# Tuning an antibody against a bacterial methionine–tRNA ligase

The target is bacterial methionine–tRNA ligase, the enzyme that attaches methionine to its tRNA; the sequence here may cover just one domain. The binding site spans strands and loops, mixing hydrophobic residues with lysines and an acidic stretch.

Target sequence: MISMIRELIEKNYIQCQNFDKLDMRVGQIIEAEKVEKSNKLLKIQVDLGFEKKQIVSCIAKSVRPQKLIGKKVIVVANLKPAKLMGIESQGMILACGEQDDDLEIPFIKDKEIGSIVS

Starting antibody Fv: VH: EVQLVESGGGLVQPGGSLRLSCAASGFLFSLYGMNWVRQAPGKGLEWVSYISPSGSKTYYADSVKGRFTISRDNAKNSLYLQMNSLRAEDTAVYYCARQGRDLFFLLFTRALDYWGQGTLVTVSS VL: DIVMTQSPLSLPVTPGEPASISCRSSQSLVDDDGFNALDWYLQKPGQSPQLLIYLASIRLSGVPDRFSGSGSGTDFTLKISRVEAEDVGVYYCMQGLSSPTFGQGTRLEIK

This is the structural model for those sequences.
Amino acid sequence: MISMIRELIEKNYIQCQNFDKLDMRVGQIIEAEKVEKSNKLLKIQVDLGFEKKQIVSCIAKSVRPQKLIGKKVIVVANLKPAKLMGIESQGMILACGEQDDDLEIPFIKDKEIGSIVS
Amino acid sequence: EVQLVESGGGLVQPGGSLRLSCAASGFLFSLYGMNWVRQAPGKGLEWVSYISPSGSKTYYADSVKGRFTISRDNAKNSLYLQMNSLRAEDTAVYYCARQGRDLFFLLFTRALDYWGQGTLVTVSS
Amino acid sequence: DIVMTQSPLSLPVTPGEPASISCRSSQSLVDDDGFNALDWYLQKPGQSPQLLIYLASIRLSGVPDRFSGSGSGTDFTLKISRVEAEDVGVYYCMQGLSSPTFGQGTRLEIK
Repeated sequence: MISMIRELIEKNYIQCQNFDKLDMRVGQIIEAEKVEKSNKLLKIQVDLGFEKKQIVSCIAKSVRPQKLIGKKVIVVANLKPAKLMGIESQGMILACGEQDDDLEIPFIKDKEIGSIVS
Repeated sequence: EVQLVESGGGLVQPGGSLRLSCAASGFLFSLYGMNWVRQAPGKGLEWVSYISPSGSKTYYADSVKGRFTISRDNAKNSLYLQMNSLRAEDTAVYYCARQGRDLFFLLFTRALDYWGQGTLVTVSS
Repeated sequence: DIVMTQSPLSLPVTPGEPASISCRSSQSLVDDDGFNALDWYLQKPGQSPQLLIYLASIRLSGVPDRFSGSGSGTDFTLKISRVEAEDVGVYYCMQGLSSPTFGQGTRLEIK
């Protein structure tokens, strides 16, 4: 019991049921532009097939908007909308990195828009 | 829930050494930069040191540079502060604090969003 | 080093009334990305500090909406619309533009 509890704390485990709460989908970027007066923010229009979403993300220092158009990304689709600098974001695009100028976005090559990611 | 628990504080003589630990739980430790902040008795807050999520970058306040070393062990969810050549003015409560980030927007910030309870270091003859 | 100056240093308040705390920096806190690198913390008696507001105006999740932050550049304000007994403590501003520095603190007390 104590050893199991200690291991969970050190490994930071979660139950798989918590992962089941996420709605992750393949989305295709149809528009991307820098937000005026910001060097960090991109405003992105993403097509999920069953709906389109506006996503605001602080990836502009890492990725030029022109290189995103047409790319398929992983979108967390069931997060509550929120605003940054008065601009609404309706989801989240996954990225890897620990600095705002060194982010990498995982792309999906050949799956249909709206496909479930798990 | 996010928890940060400091330990290793105590009484030490000037010129001595002490190692502080901070145990993290309730979040993915390796995702976050970490800080030490101190507060001398009856005084305000003073930032001491920062370490990046991977541990590849470290920064120190001028007052401790060369004497203190921040480190982390992501496999053990632990943050450390090695304090050498201690002085009376290092007497303080030492807090472990998590560097905040907004994952929804991929926004990095220097705000300190969770703090431990602190551990007291007294440097006295 | 960026110097952070708070006023007032002591703020007695009647419960239910508003409170306002000022923080001024020795140089602009607007970063290259247009954000104000200014945060507000509350240290309740006998407790560690807790974050209230970051980037001058964004309230941390779980912080009551009676707390609001405003300001830009060198001048920043924390407002409490209706002070409650649990709001007693020392309030600190902090700049995150360079090596972090804190204001000297504002002690909020119930009179």

The prefixes H: and L: mark the antibody's heavy and light chains, numbered sequentially along each, and unprefixed residues belong to the target. All structures and binding changes come from computer prediction, with nothing measured at the bench. Each candidate applies a few swaps to the current lead, the best design so far, and is compared with it.

## 1. What does H:Leu106→His / L:Ile58→Gln do?

H:Leu106, in CDR-H3, rests against Ala95, while L:Ile58, in CDR-L2, only grazes Leu84.

The candidate is predicted to bind more tightly and becomes the current lead. H:His106 keeps the Ala95 contact, adds Ile59 and hydrogen-bonds to the Ile93 backbone, while L:Gln58 still only grazes Leu84. A ring with polar nitrogens plausibly suits a hydrophobic spot with an available backbone group, though neither swap is tested alone.

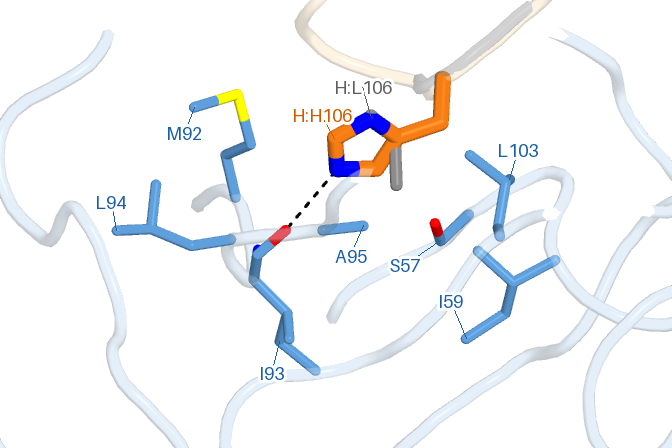
H:Leu106→His near Ile59, Ile93 and Ala95, with the old side chain gray, the new one orange and target residues blue. The close-ups each come from a single predicted structure, whose polar contacts are dashed; the text counts only contacts that most of the models share.

## 2. How does H:Leu103→Arg / H:Phe108→His fare?

Both positions are in CDR-H3. H:Leu103 brushes Met92, and H:Phe108 lies against the target's Glu98, Gln99, Asp100 and Leu103.

Predicted binding is about the same, so the lead stays. H:Arg103 remains peripheral, and H:His108 trades the packing for a hydrogen bond to the Glu98 backbone. H:Pro53 and H:Ser54 let go of Glu98, while L:Gln58 settles against Leu84 and bonds to the Lys83 backbone. These gains and losses may cancel.

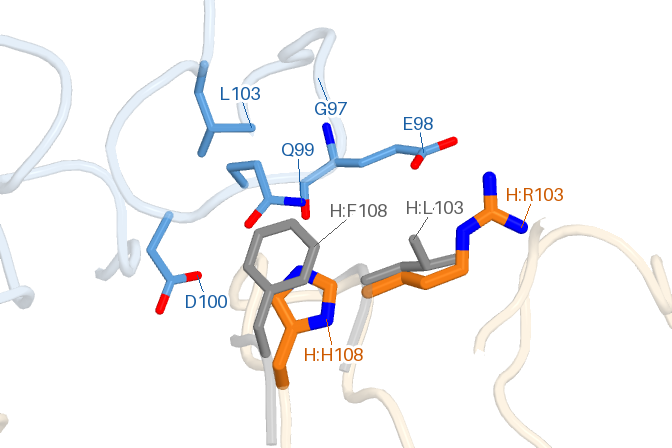
H:Leu103→Arg / H:Phe108→His, shown with Glu98, Gln99 and Asp100.

## 3. What follows from H:His106→Asp / L:Phe35→Leu?

H:His106 touches Ile59 and Ala95 and bonds to the Ile93 backbone. L:Phe35, in CDR-L1, meets Lys40 and Met85.

This pair is predicted to bind more weakly and is dropped. H:Asp106 keeps Ile59 and hydrogen-bonds to Ser57, but loses Ala95 and Ile93; L:Leu35 retains only Met85. The cost could come from placing a charge among hydrophobic residues, from removing the ring beside Lys40, or from both.

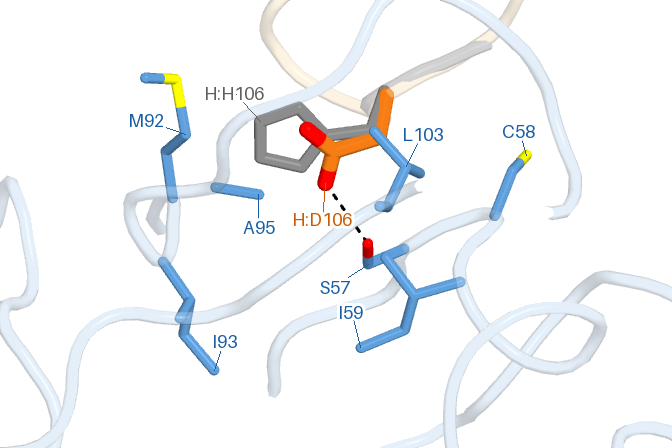
H:His106→Asp, shown with Ser57, Ile59, Ile93 and Ala95.

## 4. What happens with H:Pro53→Ile / H:Phe105→Asp / H:Leu107→Ala?

H:Pro53, in CDR-H2, touches Glu98. In CDR-H3, H:Phe105 nestles among Val56, Ala82, Lys83, Leu84 and Ser89, with a backbone-to-backbone hydrogen bond to Cys58. H:Leu107 leans on Cys58 and Leu84.

The candidate is predicted to bind far more weakly, and the lead stands. It cannot be placed reliably on the target, so its contacts are unknown. Stripping hydrophobic bulk from the loop while adding a charge is a likely cause, but the swaps cannot be separated.

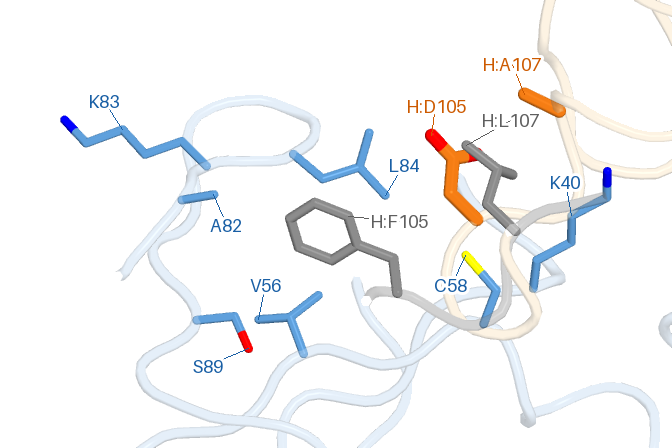
H:Phe105→Asp / H:Leu107→Ala, overlaid on the current lead's pose beside Val56, Cys58 and Leu84.

## 5. What is the effect of H:Phe105→Ile / H:Phe108→Arg?

H:Phe105 occupies the pocket around Val56 and Ala82, and H:Phe108 covers the acidic loop from Glu98 to Asp100.

With both rings replaced, the antibody is predicted to bind far more weakly, and neither swap is kept. H:Ile105 preserves the backbone bond and touches Cys58 and Leu84, but misses the rest of the pocket. H:Arg108 bonds to the Glu98 backbone, while H:Pro53 and H:Ser54 lose Glu98. Candidate 2 tolerates similar changes around Glu98, which suggests that the underfilled pocket matters more.

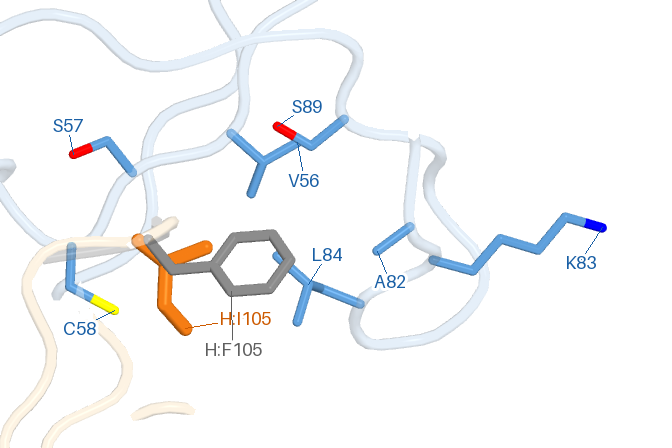
H:Phe105→Ile, shown with Val56, Cys58, Ala82 and Leu84.

## 6. What does H:Pro53→His / H:Phe108→Trp / L:Val30→Leu do?

H:Pro53 touches Glu98, and H:Phe108 spans the acidic loop and the target's Leu103. L:Val30, in CDR-L1, makes no lasting contact.

This candidate is predicted to bind more tightly, and all three swaps enter the current lead. H:His53 touches Glu98, H:Trp108 covers the acidic loop without the Leu103 contact, and L:Leu30 stays off the target. H:Ser54 loses its hydrogen bonds to Glu98, while L:Gln58 gains the Lys83 backbone bond and firmer contact with Leu84. Broad rings with polar NH groups may suit the acidic loop, but no single swap can be credited.

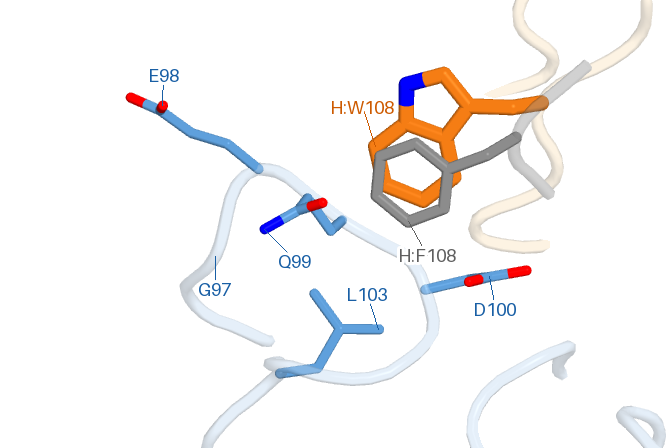
H:Phe108→Trp, shown with Glu98, Gln99 and Asp100.

## 7. How does H:Leu28→Thr / H:Leu103→Arg compare?

H:Leu28, in CDR-H1, lies against Asn12, and H:Leu103 skims Met92.

Predicted binding is essentially unchanged, as is the lead. H:Thr28 no longer holds Asn12, and H:Arg103 still just skims Met92. The Asn12 contact appears to contribute little.

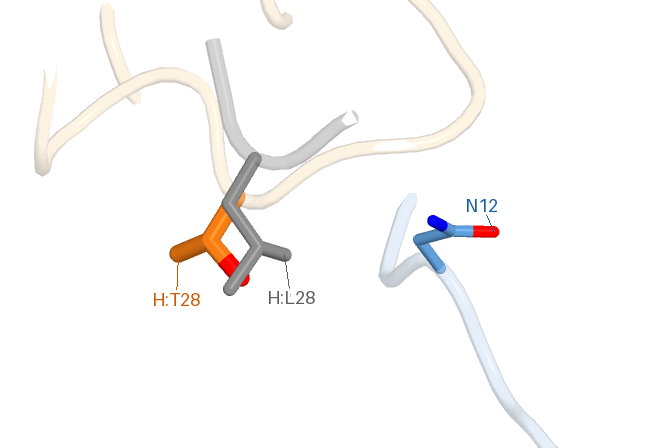
H:Leu28→Thr, shown with Asn12.

## 8. What comes of H:Leu31→Thr / L:Leu97→Val?

Neither H:Leu31, in CDR-H1, nor L:Leu97, in CDR-L3, touches the target consistently.

The candidate is predicted to bind about as tightly as the lead and is not adopted. The smaller replacements also stay clear of the target, which probably explains the tolerance.

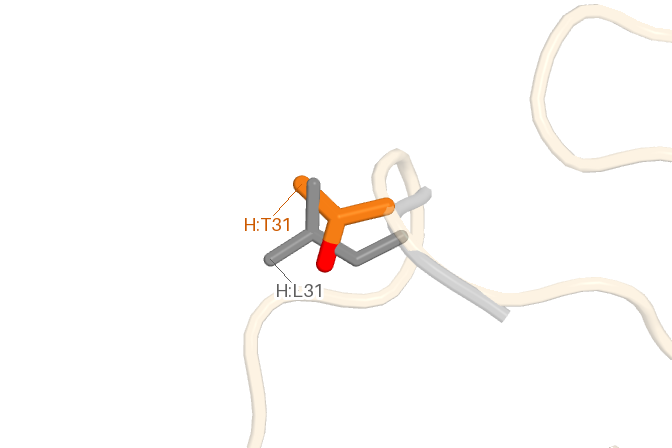
H:Leu31→Thr, with no target residue near enough to draw.

## 9. What happens with L:Asp32→Ser / L:Leu97→Val?

L:Asp32, in CDR-L1, hydrogen-bonds through its backbone to Asn39. L:Leu97 has no regular partner on the target.

Computed binding holds level, and the lead remains. L:Ser32 makes the same bond, and L:Val97 stays unengaged. Because the main chain supplies this bond, the side chain seems free to vary.

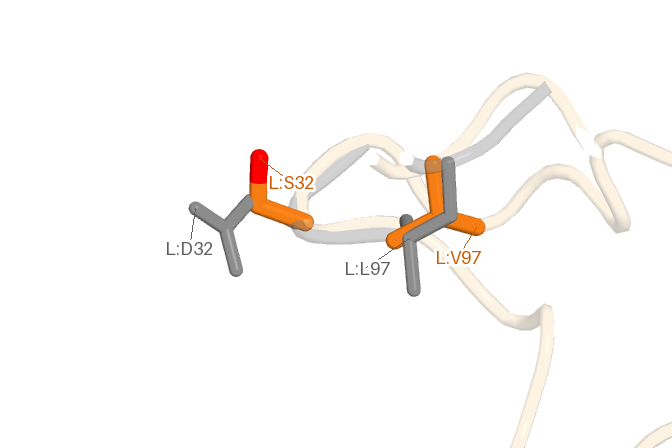
L:Asp32→Ser / L:Leu97→Val, with no target residue within drawing range.

## 10. How does H:Leu28→Asp / H:Phe104→Gly / L:Gln58→Leu fare?

H:Leu28 touches Asn12. H:Phe104, in CDR-H3, sits against Leu79, Ala82, Ser89 and Gly91, and L:Gln58 touches Leu84 and bonds to the Lys83 backbone.

The result is predicted to bind more weakly and is set aside. H:Asp28 leaves Asn12, H:Gly104 makes only faint contacts, and L:Leu58 keeps Leu84 without the hydrogen bond. Neighbouring H:Phe105 also loses Lys83. Glycine cannot cover a hydrophobic patch as a ring does, a plausible cause, although the other swaps may share the blame.

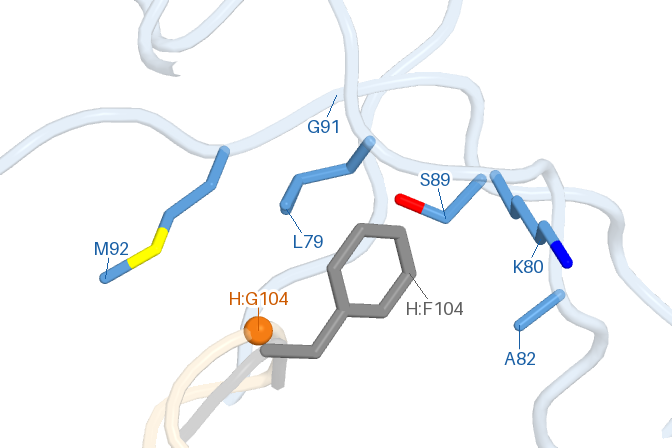
H:Phe104→Gly, shown with Leu79, Ala82, Ser89 and Gly91.

## 11. What is the effect of H:Leu103→Arg / H:Arg110→Lys?

H:Leu103 has a glancing contact with Met92, while H:Arg110, also in CDR-H3, has no stable contact.

There is no real change in predicted binding, so the lead is retained. Both new residues remain as marginal as the old ones. H:Arg101 gains a salt bridge to Glu98 without evident benefit, perhaps because pairing the charges only repays the cost of shedding their water.

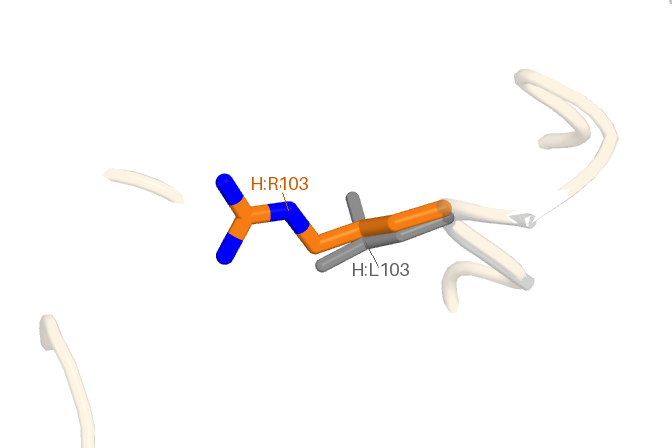
H:Leu103→Arg, with no target residue close enough to show.

## 12. What follows from H:Phe105→Leu / L:Asp32→Asn?

H:Phe105 reaches Val56, Ala82, Lys83, Leu84 and Ser89, and the L:Asp32 backbone bonds to Asn39.

This candidate is predicted to bind far more weakly and is discarded. L:Asn32 keeps its bond. H:Leu105 keeps the backbone bond to Cys58 but rests only against Cys58 and Leu84. Nearby contacts shift: H:Phe104 picks up Leu84 as H:Leu107 loses it, L:Phe35 reaches Cys58, and H:Trp108 trades packing against Glu98 for a bond to its backbone. As with isoleucine, hydrophobicity alone seems unable to replace the ring's shape and reach.

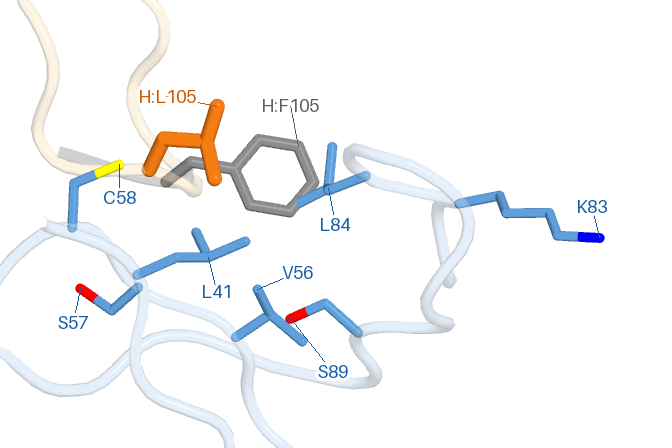
H:Phe105→Leu, shown with Val56, Cys58, Leu84 and Ser89.

## 13. What does H:Leu103→Ala / L:Asp32→Thr do?

H:Leu103 lightly touches Met92, and L:Asp32 makes its backbone bond to Asn39.

The two designs are predicted to bind about equally, so the lead stays. H:Ala103 and L:Thr32 reproduce those contacts, suggesting again that neither side chain does much at the interface.

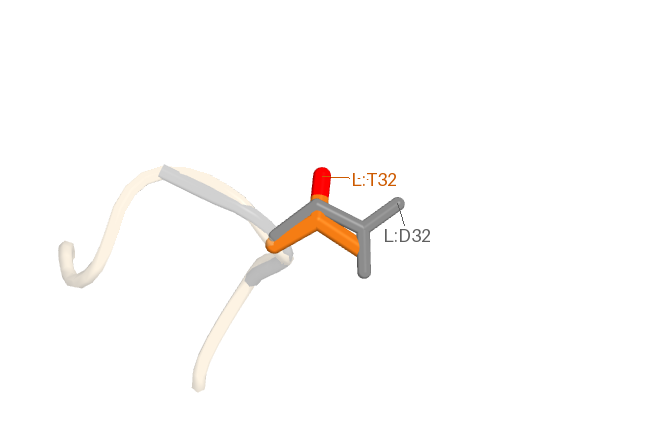
L:Asp32→Thr, with no target residue near enough to appear.

## 14. How does H:Phe105→Leu / H:Leu107→Ile compare?

H:Phe105 fills the pocket around Val56 and Ala82, and H:Leu107 lies against Cys58 and Leu84.

Although both swaps preserve hydrophobicity, the candidate is predicted to bind far more weakly and is not kept. No dependable bound arrangement emerges, so contacts cannot explain the loss. It shares H:Phe105→Leu with candidate 12, which points toward the missing ring without clearing H:Ile107.

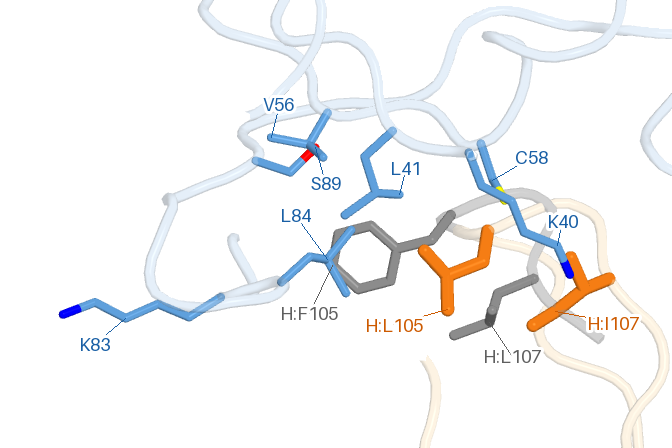
H:Phe105→Leu / H:Leu107→Ile, shown with Val56, Cys58 and Leu84.

## 15. What comes of H:Phe27→Tyr / H:Phe105→Gly?

H:Phe27, in CDR-H1, just reaches Asn12. H:Phe105 holds its pocket and pairs with the Cys58 backbone.

The antibody is predicted to bind far more weakly, leaving the lead in place. Its position on the target is too uncertain to read contacts from. Glycine would be expected to empty the pocket and loosen the loop, though the tyrosine's own effect is unknown.

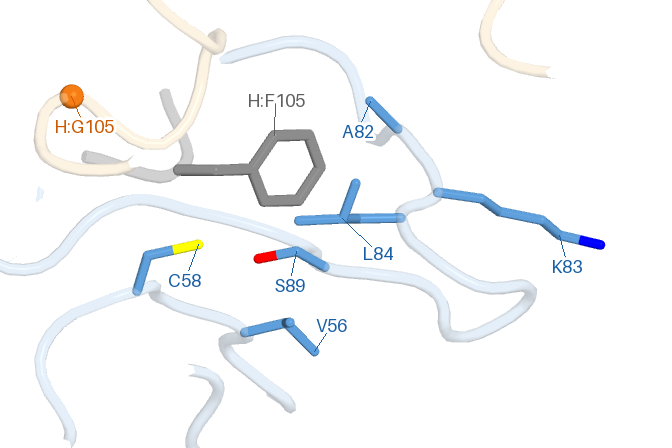
H:Phe105→Gly, overlaid on the current lead's pose beside Val56, Ala82, Leu84 and Ser89.

## The resulting design

Candidate 6 is the best overall and is predicted to bind more tightly than the starting antibody, with a confidently modelled interface. It carries H:Pro53→His / H:Leu106→His / H:Phe108→Trp / L:Val30→Leu / L:Ile58→Gln.

Final sequence: VH: EVQLVESGGGLVQPGGSLRLSCAASGFLFSLYGMNWVRQAPGKGLEWVSYISHSGSKTYYADSVKGRFTISRDNAKNSLYLQMNSLRAEDTAVYYCARQGRDLFFHLWTRALDYWGQGTLVTVSS VL: DIVMTQSPLSLPVTPGEPASISCRSSQSLLDDDGFNALDWYLQKPGQSPQLLIYLASQRLSGVPDRFSGSGSGTDFTLKISRVEAEDVGVYYCMQGLSSPTFGQGTRLEIK

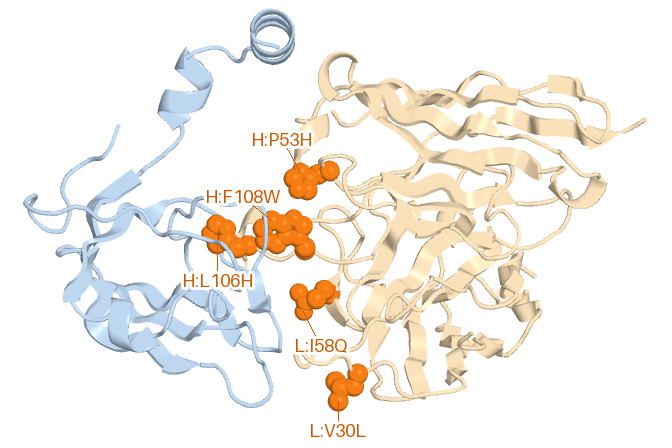
The whole final complex, with the target pale blue, the antibody pale orange and side chains that differ from the start as orange spheres.

## What this target wants

The predictions favor an interface built on CDR-H3, with H:Phe105 in the pocket lined by Val56, Ala82, Lys83, Leu84 and Ser89. Every candidate replacing it, with Asp, Ile, Leu or Gly, is predicted to bind far more weakly, although each carries other swaps too. Around it, the favored designs keep aromatic H:Phe104 against Leu79, hydrophobic H:Leu107 against Cys58 and Leu84, and H:His106, which combines packing with a bond to the Ile93 backbone.

At the acidic loop, the best design presents the rings of H:Trp108 and H:His53, whose separate contributions are unresolved. Its light chain adds aromatic L:Phe35 beside Lys40 and Met85, polar L:Gln58 at the Lys83 backbone, and L:Asp33, never varied here, in salt bridges with Lys40 and Lys61.

Positions H:28, H:31, H:103, H:110, L:32 and L:97 accept at least some swaps with little predicted effect. The predictions argue against shrinking the central aromatic residues, putting acidic side chains at H:105 or H:106, or counting on a new hydrogen bond or salt bridge alone to tighten binding.